Side-chain replacements in a minibinder against RNA pyrophosphohydrolase

The target was RNA pyrophosphohydrolase from Pseudomonadota.

Target sequence: MIDSDGYRANVGIIISNQAGQVLWARRIGQHSWQFPQGGIDEGESAEQAMYRELYEEVGLRPDDVDIISSSRSWLRYRLPKRLIREGTNPVCIGQKQRWFLLRLTGKDDSVKLDASGHPEFDEWRWVSYWYPVRQVVSFKREVYRKAMKEFVAAVQAQARDRRPSKNKRKKRKRHNNAR

Starting binder sequence: MDLTYEQIKAMFEGLMEDFIEDMKANNKTPEEAMAELAAYVYDYLQMYGRGALTLEEQNELYAIFEEMLAEQ

The two are predicted to dock like this:
């Protein structure tokens, strides 16, 4: 749904783990990597849309995650003028996104990219927190930077508080990072 | 919001030179430039509530850009 200012409402989803890494996913057939995202349907809250997109894109259910934070305001980006269709009603000039920071509380194998039967991603991996800002396509970079700046303190606090003993060392589980 | 494929094709063909100039200015690979264009097309269609391009439409549009990239 496009608002009175011409922005289509959308959610972005950053999923973190205990180590402070974030889930980074590759779009099928296009070799571009991004955070999960999707539009807010009419009648949905941003949180409802977030949970729907979370399931559709990465197969995670509400019980698989904790909401750590959400962005305080909409983060907007605009289309270049030459891409704006002036004859539409309403005219869409860009997207506005609410961002959510989640923590995966289950195992990595809870992530199912094909849960909906219409997958959007074909690979995912944990990456360092700031890696997406450097790697995302350029027109999304400012929004990513703003969202990740807003959340970084919470991610750092979570990772620090959840660390086991500093001197490990029981056996360690190997993360599956081949994907 | 009833974007035809021909309208989408015309718009993004007009932008392909910009993506090539961005690739050169920022020392991107051809693969990175293709990813930039594809991500932009996807977000644009989502903003207008249009469904994804068919496989045939994608093959045609991106083959045009692949040919331009190969000429660099």
């Amino acid at each position: 749904m496009i608002d009175s200012d011409g922005y289509r409402a959308n959610v972005g989803i950053i999923i973190s783990n205990q180590a402070g890494q974030v889930l980074w996913a590759r779009r099928i057939g296009q070799h571009s990597w991004q955070f999960p995202q999707g539009g807010i349907d009419e009648g949905e809250s941003a949180e409802q849309a977030m949970y729907r997109e979370l399931y559709e894109e990465v197969g995670l259910r509400p019980d698989d995650v904790d909401i750590i934070s959400s962005s305080r305001s909409w983060l907007r980006y605009r289309l270049p003028k030459r891409l704006i269709r002036e004859g539409t009603n309403p005219v869409c000039i860009g997207q506005k996104q609410r961002w959510f920071l989640l923590r995966l509380t289950g195992k990595d194998d809870s992530v199912k990219l094909d849960a909906s039967g219409h997958p959007e991603f074909d690979e995912w991996r944990w990456v360092s927190y700031w890696y997406p800002v450097r790697q995302v396509v350029s027109f999304k970079r400012e929004v990513y930077r703003k969202a990740m700046k807003e959340f970084v303190a919470a991610v750092q606090a979570q990772a620090r508080d959840r660390r086991p003993s500093k001197n490990k060392r029981k056996k360690r589980k190997r993360h599956n990072n081949a994907r | 919001m009833d974007l035809t494929y021909e309208q989408i094709k015309a718009m993004f063909e007009g932008l392909m030179e910009d993506f090539i100039e961005d690739m050169k200015a920022n020392n991107k690979t051809p693969e990175e430039a293709m990813a930039e264009l594809a991500a932009y097309v996807y977000d644009y269609l989502q903003m207008y509530g249009r469904g994804a391009l068919t496989l045939e439409e994608q093959n045609e549009l991106y083959a045009i850009f692949e040919e331009m990239l190969a000429e660099q």

All structures here were predicted, and every binding outcome was computed from them rather than measured.

The first step built the M1→S variant from the starting design, the initial parent. It was predicted to be the stronger binder. In the binder's N-terminal loop, M1 had only grazed the target's I2, R8 and R85, and serine made no consistent contact, so the contacts did not explain the gain. The variant became the parent.

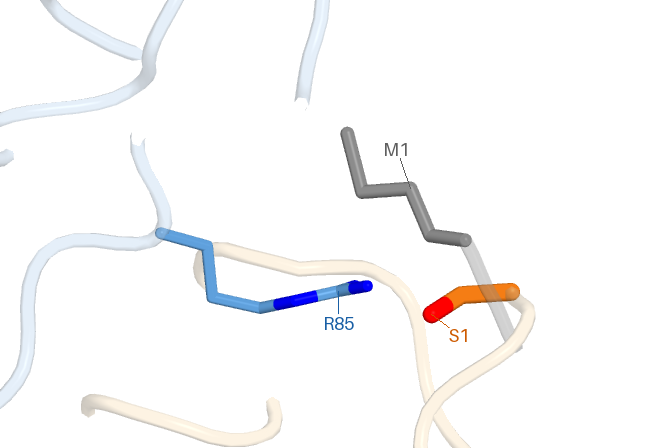
M1→S near target R85, with the old binder laid onto the new pose, the old side chain in gray, the new one in orange and the target residue in blue. Dashes in these pictures mark polar contacts in a single prediction; the text follows the consensus of the predictions, so the two can differ.

With L3→I, in the same loop, the binder was expected to hold the target about as tightly as the parent did. Leucine and isoleucine both rested against the target's R85. These isomers differ in where they branch, and the contact apparently accepted either shape. The parent kept L3.

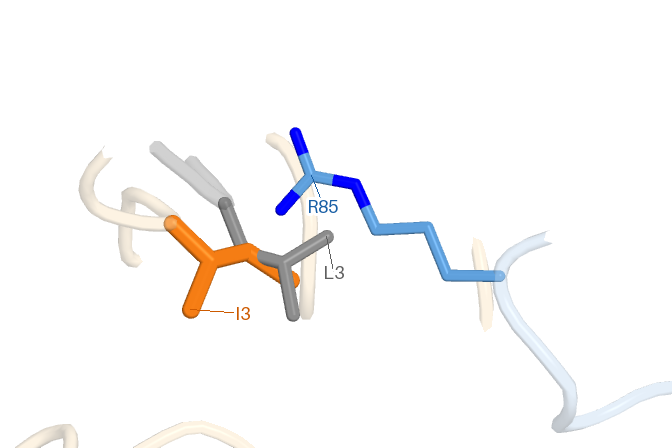
L3→I beside target R85.

The next step combined E36→I and Y44→K, both in the binder's second helix, and amounted to a large downgrade in predicted binding. E36 had lain against the target's V137 and S138, hydrogen bonding to both the backbone and the side chain of S138, while Y44 had covered the target's L79 and L83. The variant could not be placed reliably on the target. An isoleucine side chain cannot form hydrogen bonds, and lysine would bring a charge to a hydrophobic patch, so either replacement could have done harm. Their effects were not separated, and neither was kept.

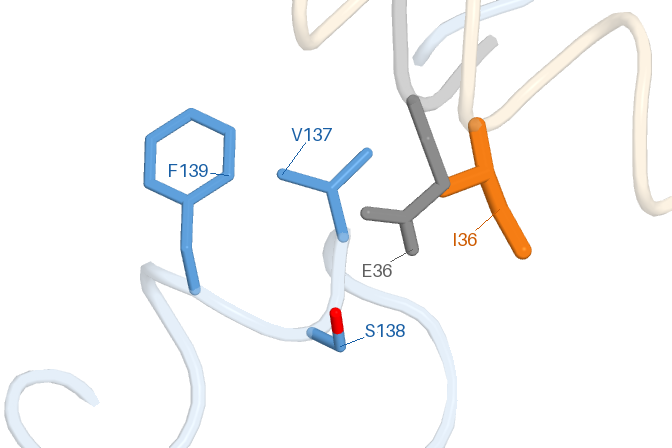
E36→I with target V137, S138 and F139, the variant laid onto the earlier design's pose.

The A35→T variant, also altered in the second helix, was modelled as neither stronger nor weaker than the parent. Threonine sat against the target's S32 as alanine had, and its hydroxyl added no hydrogen bond to the target. Elsewhere, binder Q46 lost its hydrogen bonds to the target's N10 and Q37 without an evident net cost. The parent was unchanged.

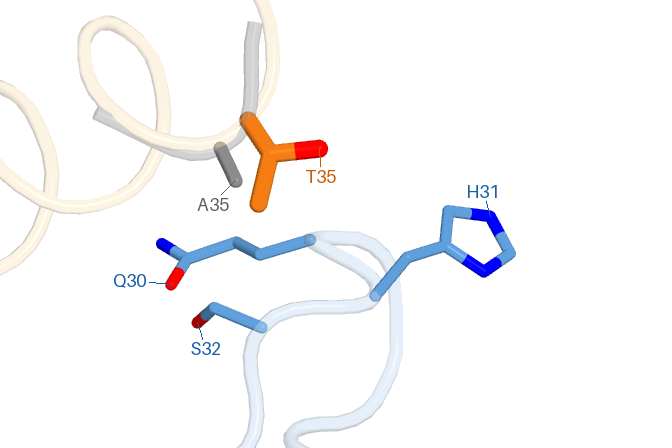
A35→T beside target Q30, H31 and S32.

As for A35→R, the computed binding was again much like the parent's. Arginine also leaned on the target's S32, and binder Q46 lost its hydrogen bond to target N10. Since small, branched and long charged side chains all fared alike, this position probably had room to spare and little to offer. A35 stayed.

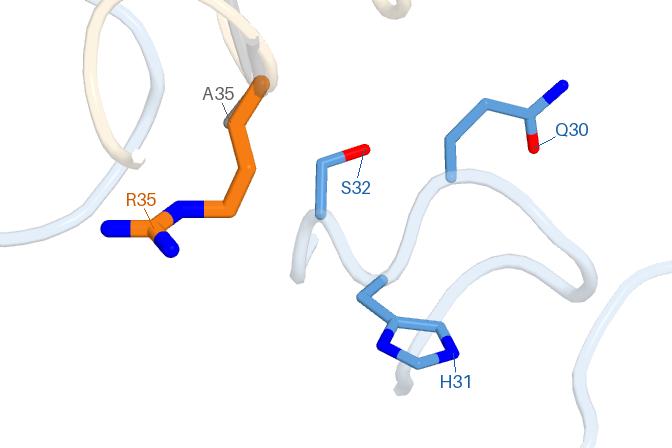
A35→R beside target Q30, H31 and S32.

The replacement M47→V, near the end of the second helix, counted as a large upgrade to predicted binding. Methionine had reached across the target's Y77, L79, C92, G94 and Q95. Valine touched only L79, C92 and Q95 of these, and kept the hydrogen bond from its backbone to target R8. Next door, binder Y48 traded packing against target C92 for L79 and gained a hydrogen bond to the backbone of target L83, while binder D43 lost one to target Q37. A compact hydrophobic side chain may have let this end of the helix settle better, even though it touched less of the target. The variant became the parent.

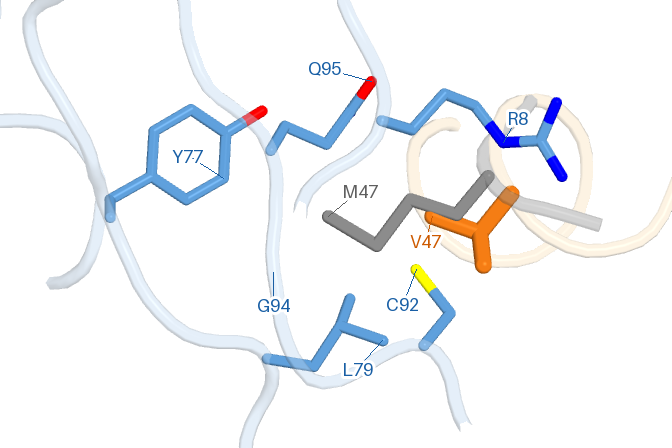
M47→V among target R8, Y77, L79, C92, G94 and Q95.

The Q46→D variant changed the neighbouring position and was predicted to be a far weaker binder. Glutamine had hydrogen bonded to N10 and Q37 in the target's strands, whereas aspartate bonded to the target's N10 and Q95. Glutamine's amide can both donate and accept hydrogen bonds, while the shorter aspartate can only accept, and its charge is costly to remove from water. The site therefore seemed to prefer a neutral amide with longer reach. Q46 was retained.

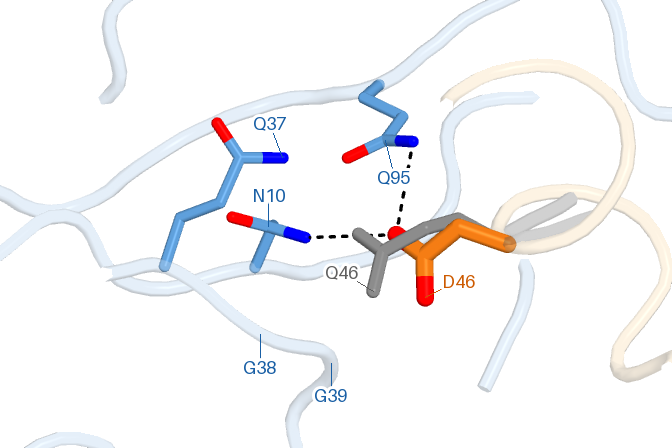
Q46→D with target N10, Q37, G38, G39 and Q95.

With L15→K, in the first helix, the binder was expected to hold the target much more loosely. Leucine had nestled against the target's P80, R82 and L83, but lysine merely brushed R82. The likely cost was the loss of hydrophobic packing, perhaps compounded by placing a positive charge near an arginine. The parent kept L15.

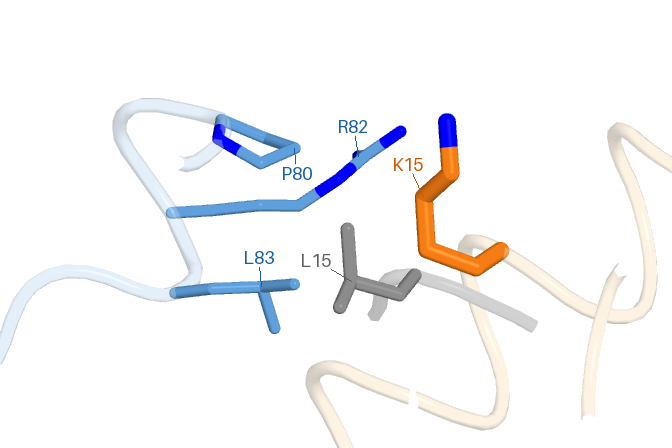
L15→K facing target P80, R82 and L83.

The replacement M11→R, one turn earlier in that helix, was an upgrade to modelled binding. Methionine had rested on the target's L83, whereas arginine hydrogen bonded to the backbone of the target's R82 and I84. Backbone carbonyls are good partners for a guanidinium group, which may explain why a positive residue suited this spot despite the target arginine nearby. Although binder V47 lost its backbone hydrogen bond to target R8, the variant became the parent.

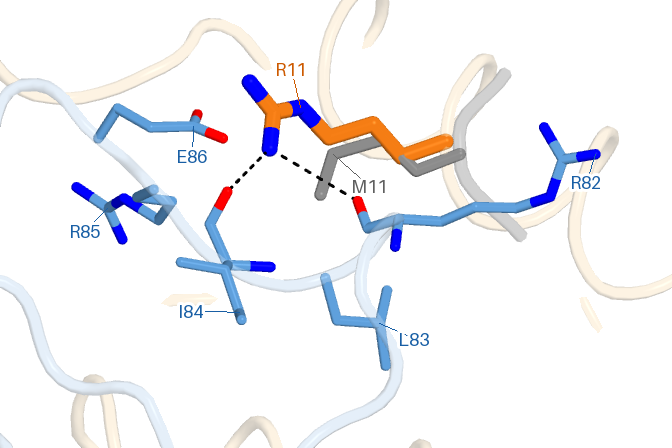
M11→R alongside target R82, L83, I84, R85 and E86.

The V47→D variant was built from this parent and was predicted to be by far the weaker binder. Valine had been in contact with the target's R8, L79, C92 and Q95. Aspartate still touched C92, formed a salt bridge and a backbone hydrogen bond with R8, and hydrogen bonded to Q95, but gave up L79. Among other shifts, binder Q46 lost its hydrogen bonds to target R8 and Q95. The new polar contacts probably could not repay the cost of putting a charge in a partly hydrophobic site and disturbing its neighbour. V47 stayed.

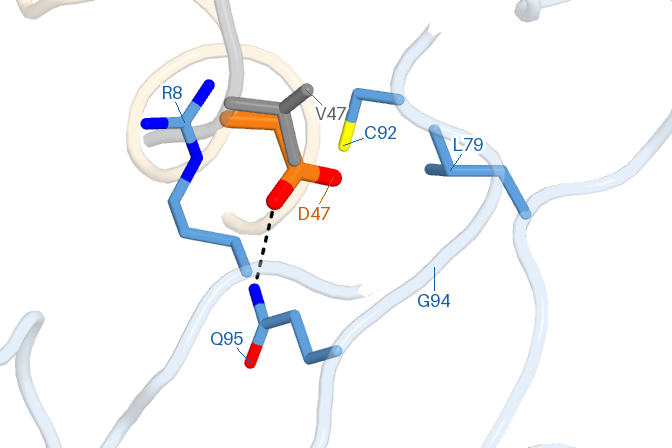
V47→D among target R8, L79, C92, G94 and Q95.

With K28→H in a binder loop and A38→Y in the second helix, made together, the computed binding was much looser. K28 had only skimmed the target's S138, while A38 had sat against the target's Q30. The variant yielded no trustworthy bound arrangement. Crowding by the tyrosine ring was a plausible cause, but this step alone could not assign the loss to either replacement. Both were dropped.

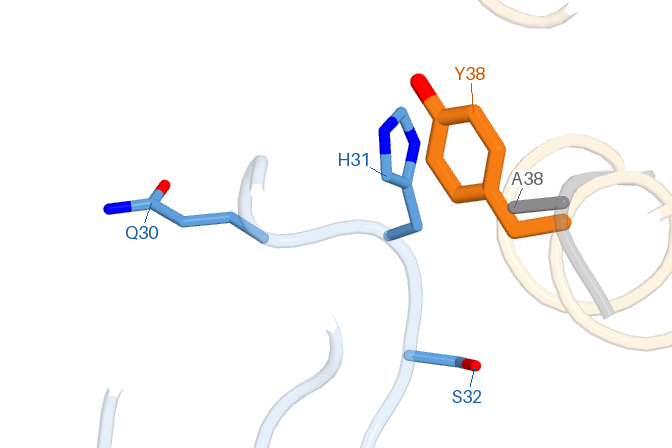
A38→Y near target Q30, H31 and S32.

The charge reversal R11→E was a downgrade to predicted binding. Glutamate lay against the target's R82 and formed a salt bridge with it, but arginine's hydrogen bonds to the backbone of target R82 and I84 were gone, as was the bond from binder G14's backbone to R82. Since arginine outranked both methionine and glutamate, donating hydrogen bonds to the target's backbone appeared to matter more here than hydrophobic contact or opposite charge. R11 was retained.

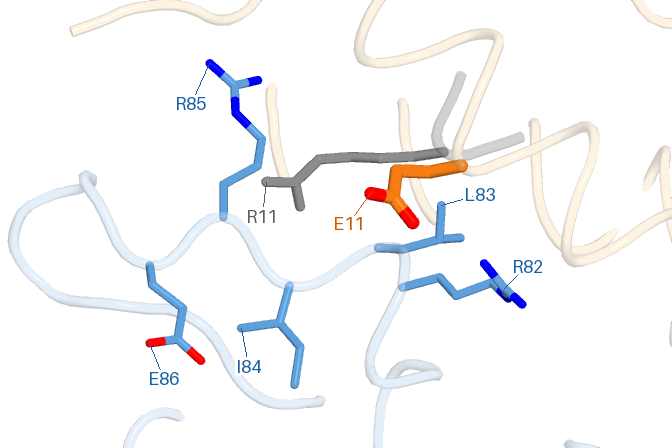
R11→E alongside target R82, L83, I84, R85 and E86.

The Y40→M variant, altered in the middle of the second helix, was modelled as a weaker binder than the parent. Methionine touched the same target residues as tyrosine, namely P80, L83 and F139. Hydrogen bonds shifted elsewhere: binder V47 regained its bond to target R8, binder Y48 switched from the backbone of target L83 to that of C92, and binder Q46 and Y62 lost bonds to target Q95 and Q30, respectively. A broad, rigid ring may have fitted between proline and phenylalanine better than a flexible chain, though the contacts did not settle this. The parent kept Y40.

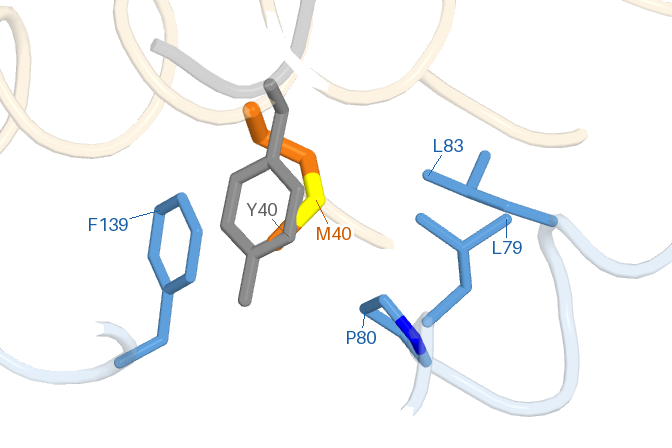
Y40→M with target L79, P80, L83 and F139.

With A38→M alone, the binder was expected to hold the target far more loosely. Alanine had fitted against the target's Q30, and with methionine no dependable placement of the binder emerged. This suggested that the helix ran too close to the target's loop to admit a large side chain, a reading that also fitted the earlier variant containing A38→Y. A38 stayed.

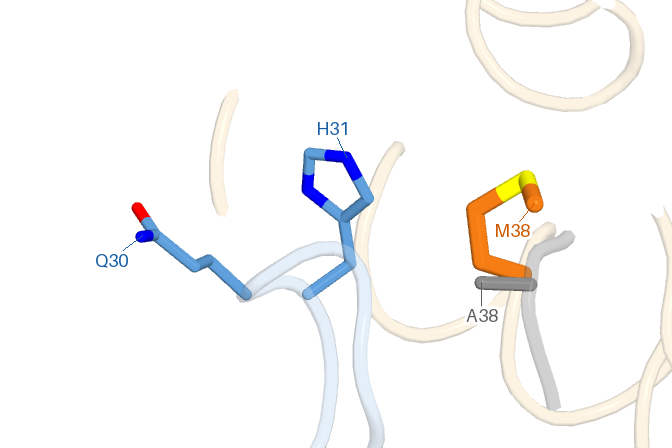
A38→M near target Q30 and H31.

The replacement L15→D amounted to a large downgrade in computed binding. Aspartate touched the target's R82 and formed a salt bridge with it, but lacked leucine's contacts with target P80 and L83. Among other changes, binder G14 lost its backbone hydrogen bond to R82. Since both lysine and aspartate fared badly here, the loss of hydrophobic packing seemed a better explanation than the sign of the charge. L15 was retained.

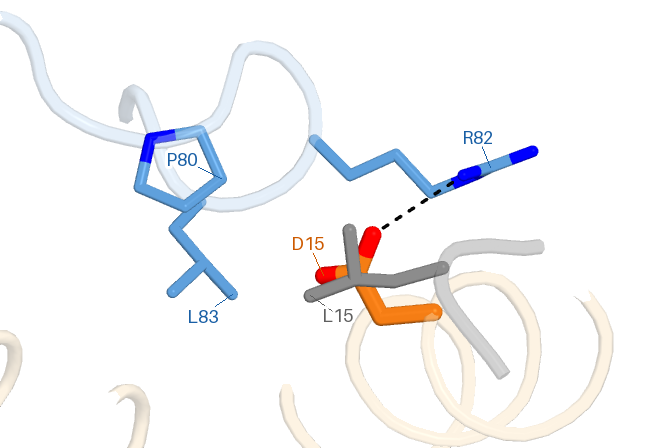
L15→D facing target P80, R82 and L83.

A variant carrying F19→L in the first helix and G51→D in the loop after the second was built next. It was predicted to be the stronger binder. Neither position was in lasting contact with the target before or after, and binder L15 stopped packing against target R82. The contacts offered no explanation, and neither replacement could be credited alone. Both were carried forward.

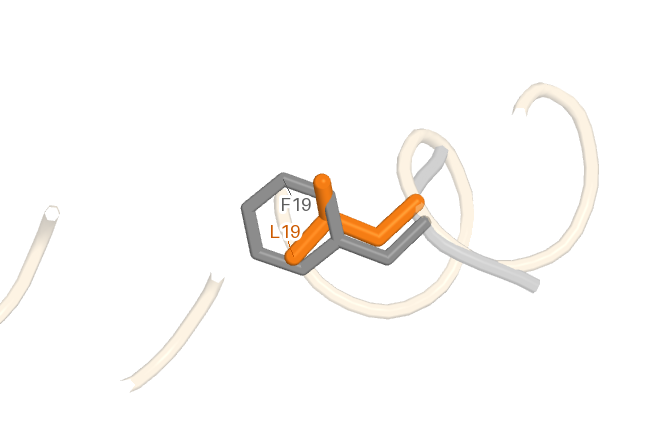
F19→L, with no target residue close enough to be drawn.

That variant was the best of the series. It carried M1→S, M11→R, F19→L, M47→V and G51→D, its interface was modelled with confidence, and it was predicted to bind far better than the starting design.

Final binder sequence: SDLTYEQIKARFEGLMEDLIEDMKANNKTPEEAMAELAAYVYDYLQVYGRDALTLEEQNELYAIFEEMLAEQ

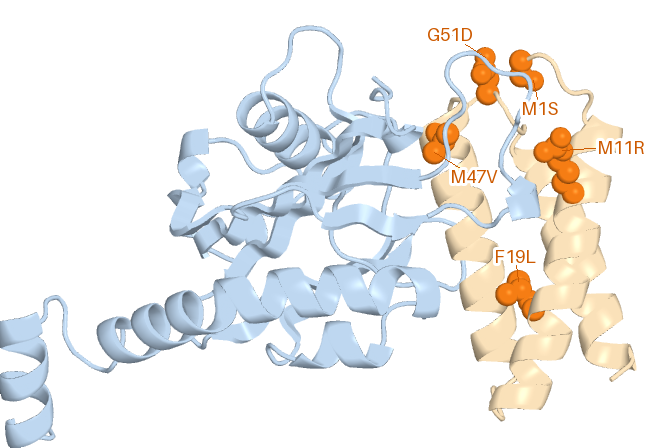
The whole final complex, with the target in pale blue, the binder in pale orange and the side chains that differ from the start as orange spheres.

Overall, the predictions favored a binder that covered the target's L79, P80, L83 and F139 with well-fitted hydrophobic side chains. That meant leucine at binder position 15, the aromatic tyrosine at 40 and the compact valine at 47. Binder F12, A39, Y44 and Y48 also lined the interface, though none was varied alone.

Around this patch, the predictions favored particular hydrogen bonds: an arginine at binder position 11 reaching the backbone of target R82 and I84, and a neutral glutamine at 46 meeting target N10 and Q37. The best model also paired binder D18 with target R82, binder E36 with target S138, and binder D43 with target Y77 and K140, although their separate contributions were untested. Binder position 38 appeared to need a side chain as small as alanine, whereas 3 and 35 tolerated the replacements tried.

The predictions disfavored bulk at binder position 38, a charge of either sign at 15, aspartate at 46 or 47, methionine at 40, and the pairing of E36→I with Y44→K. They also gave no reason to pursue a salt bridge for its own sake: acidic residues at 11, 15 and 47 each formed one with a target arginine, and each lowered predicted binding.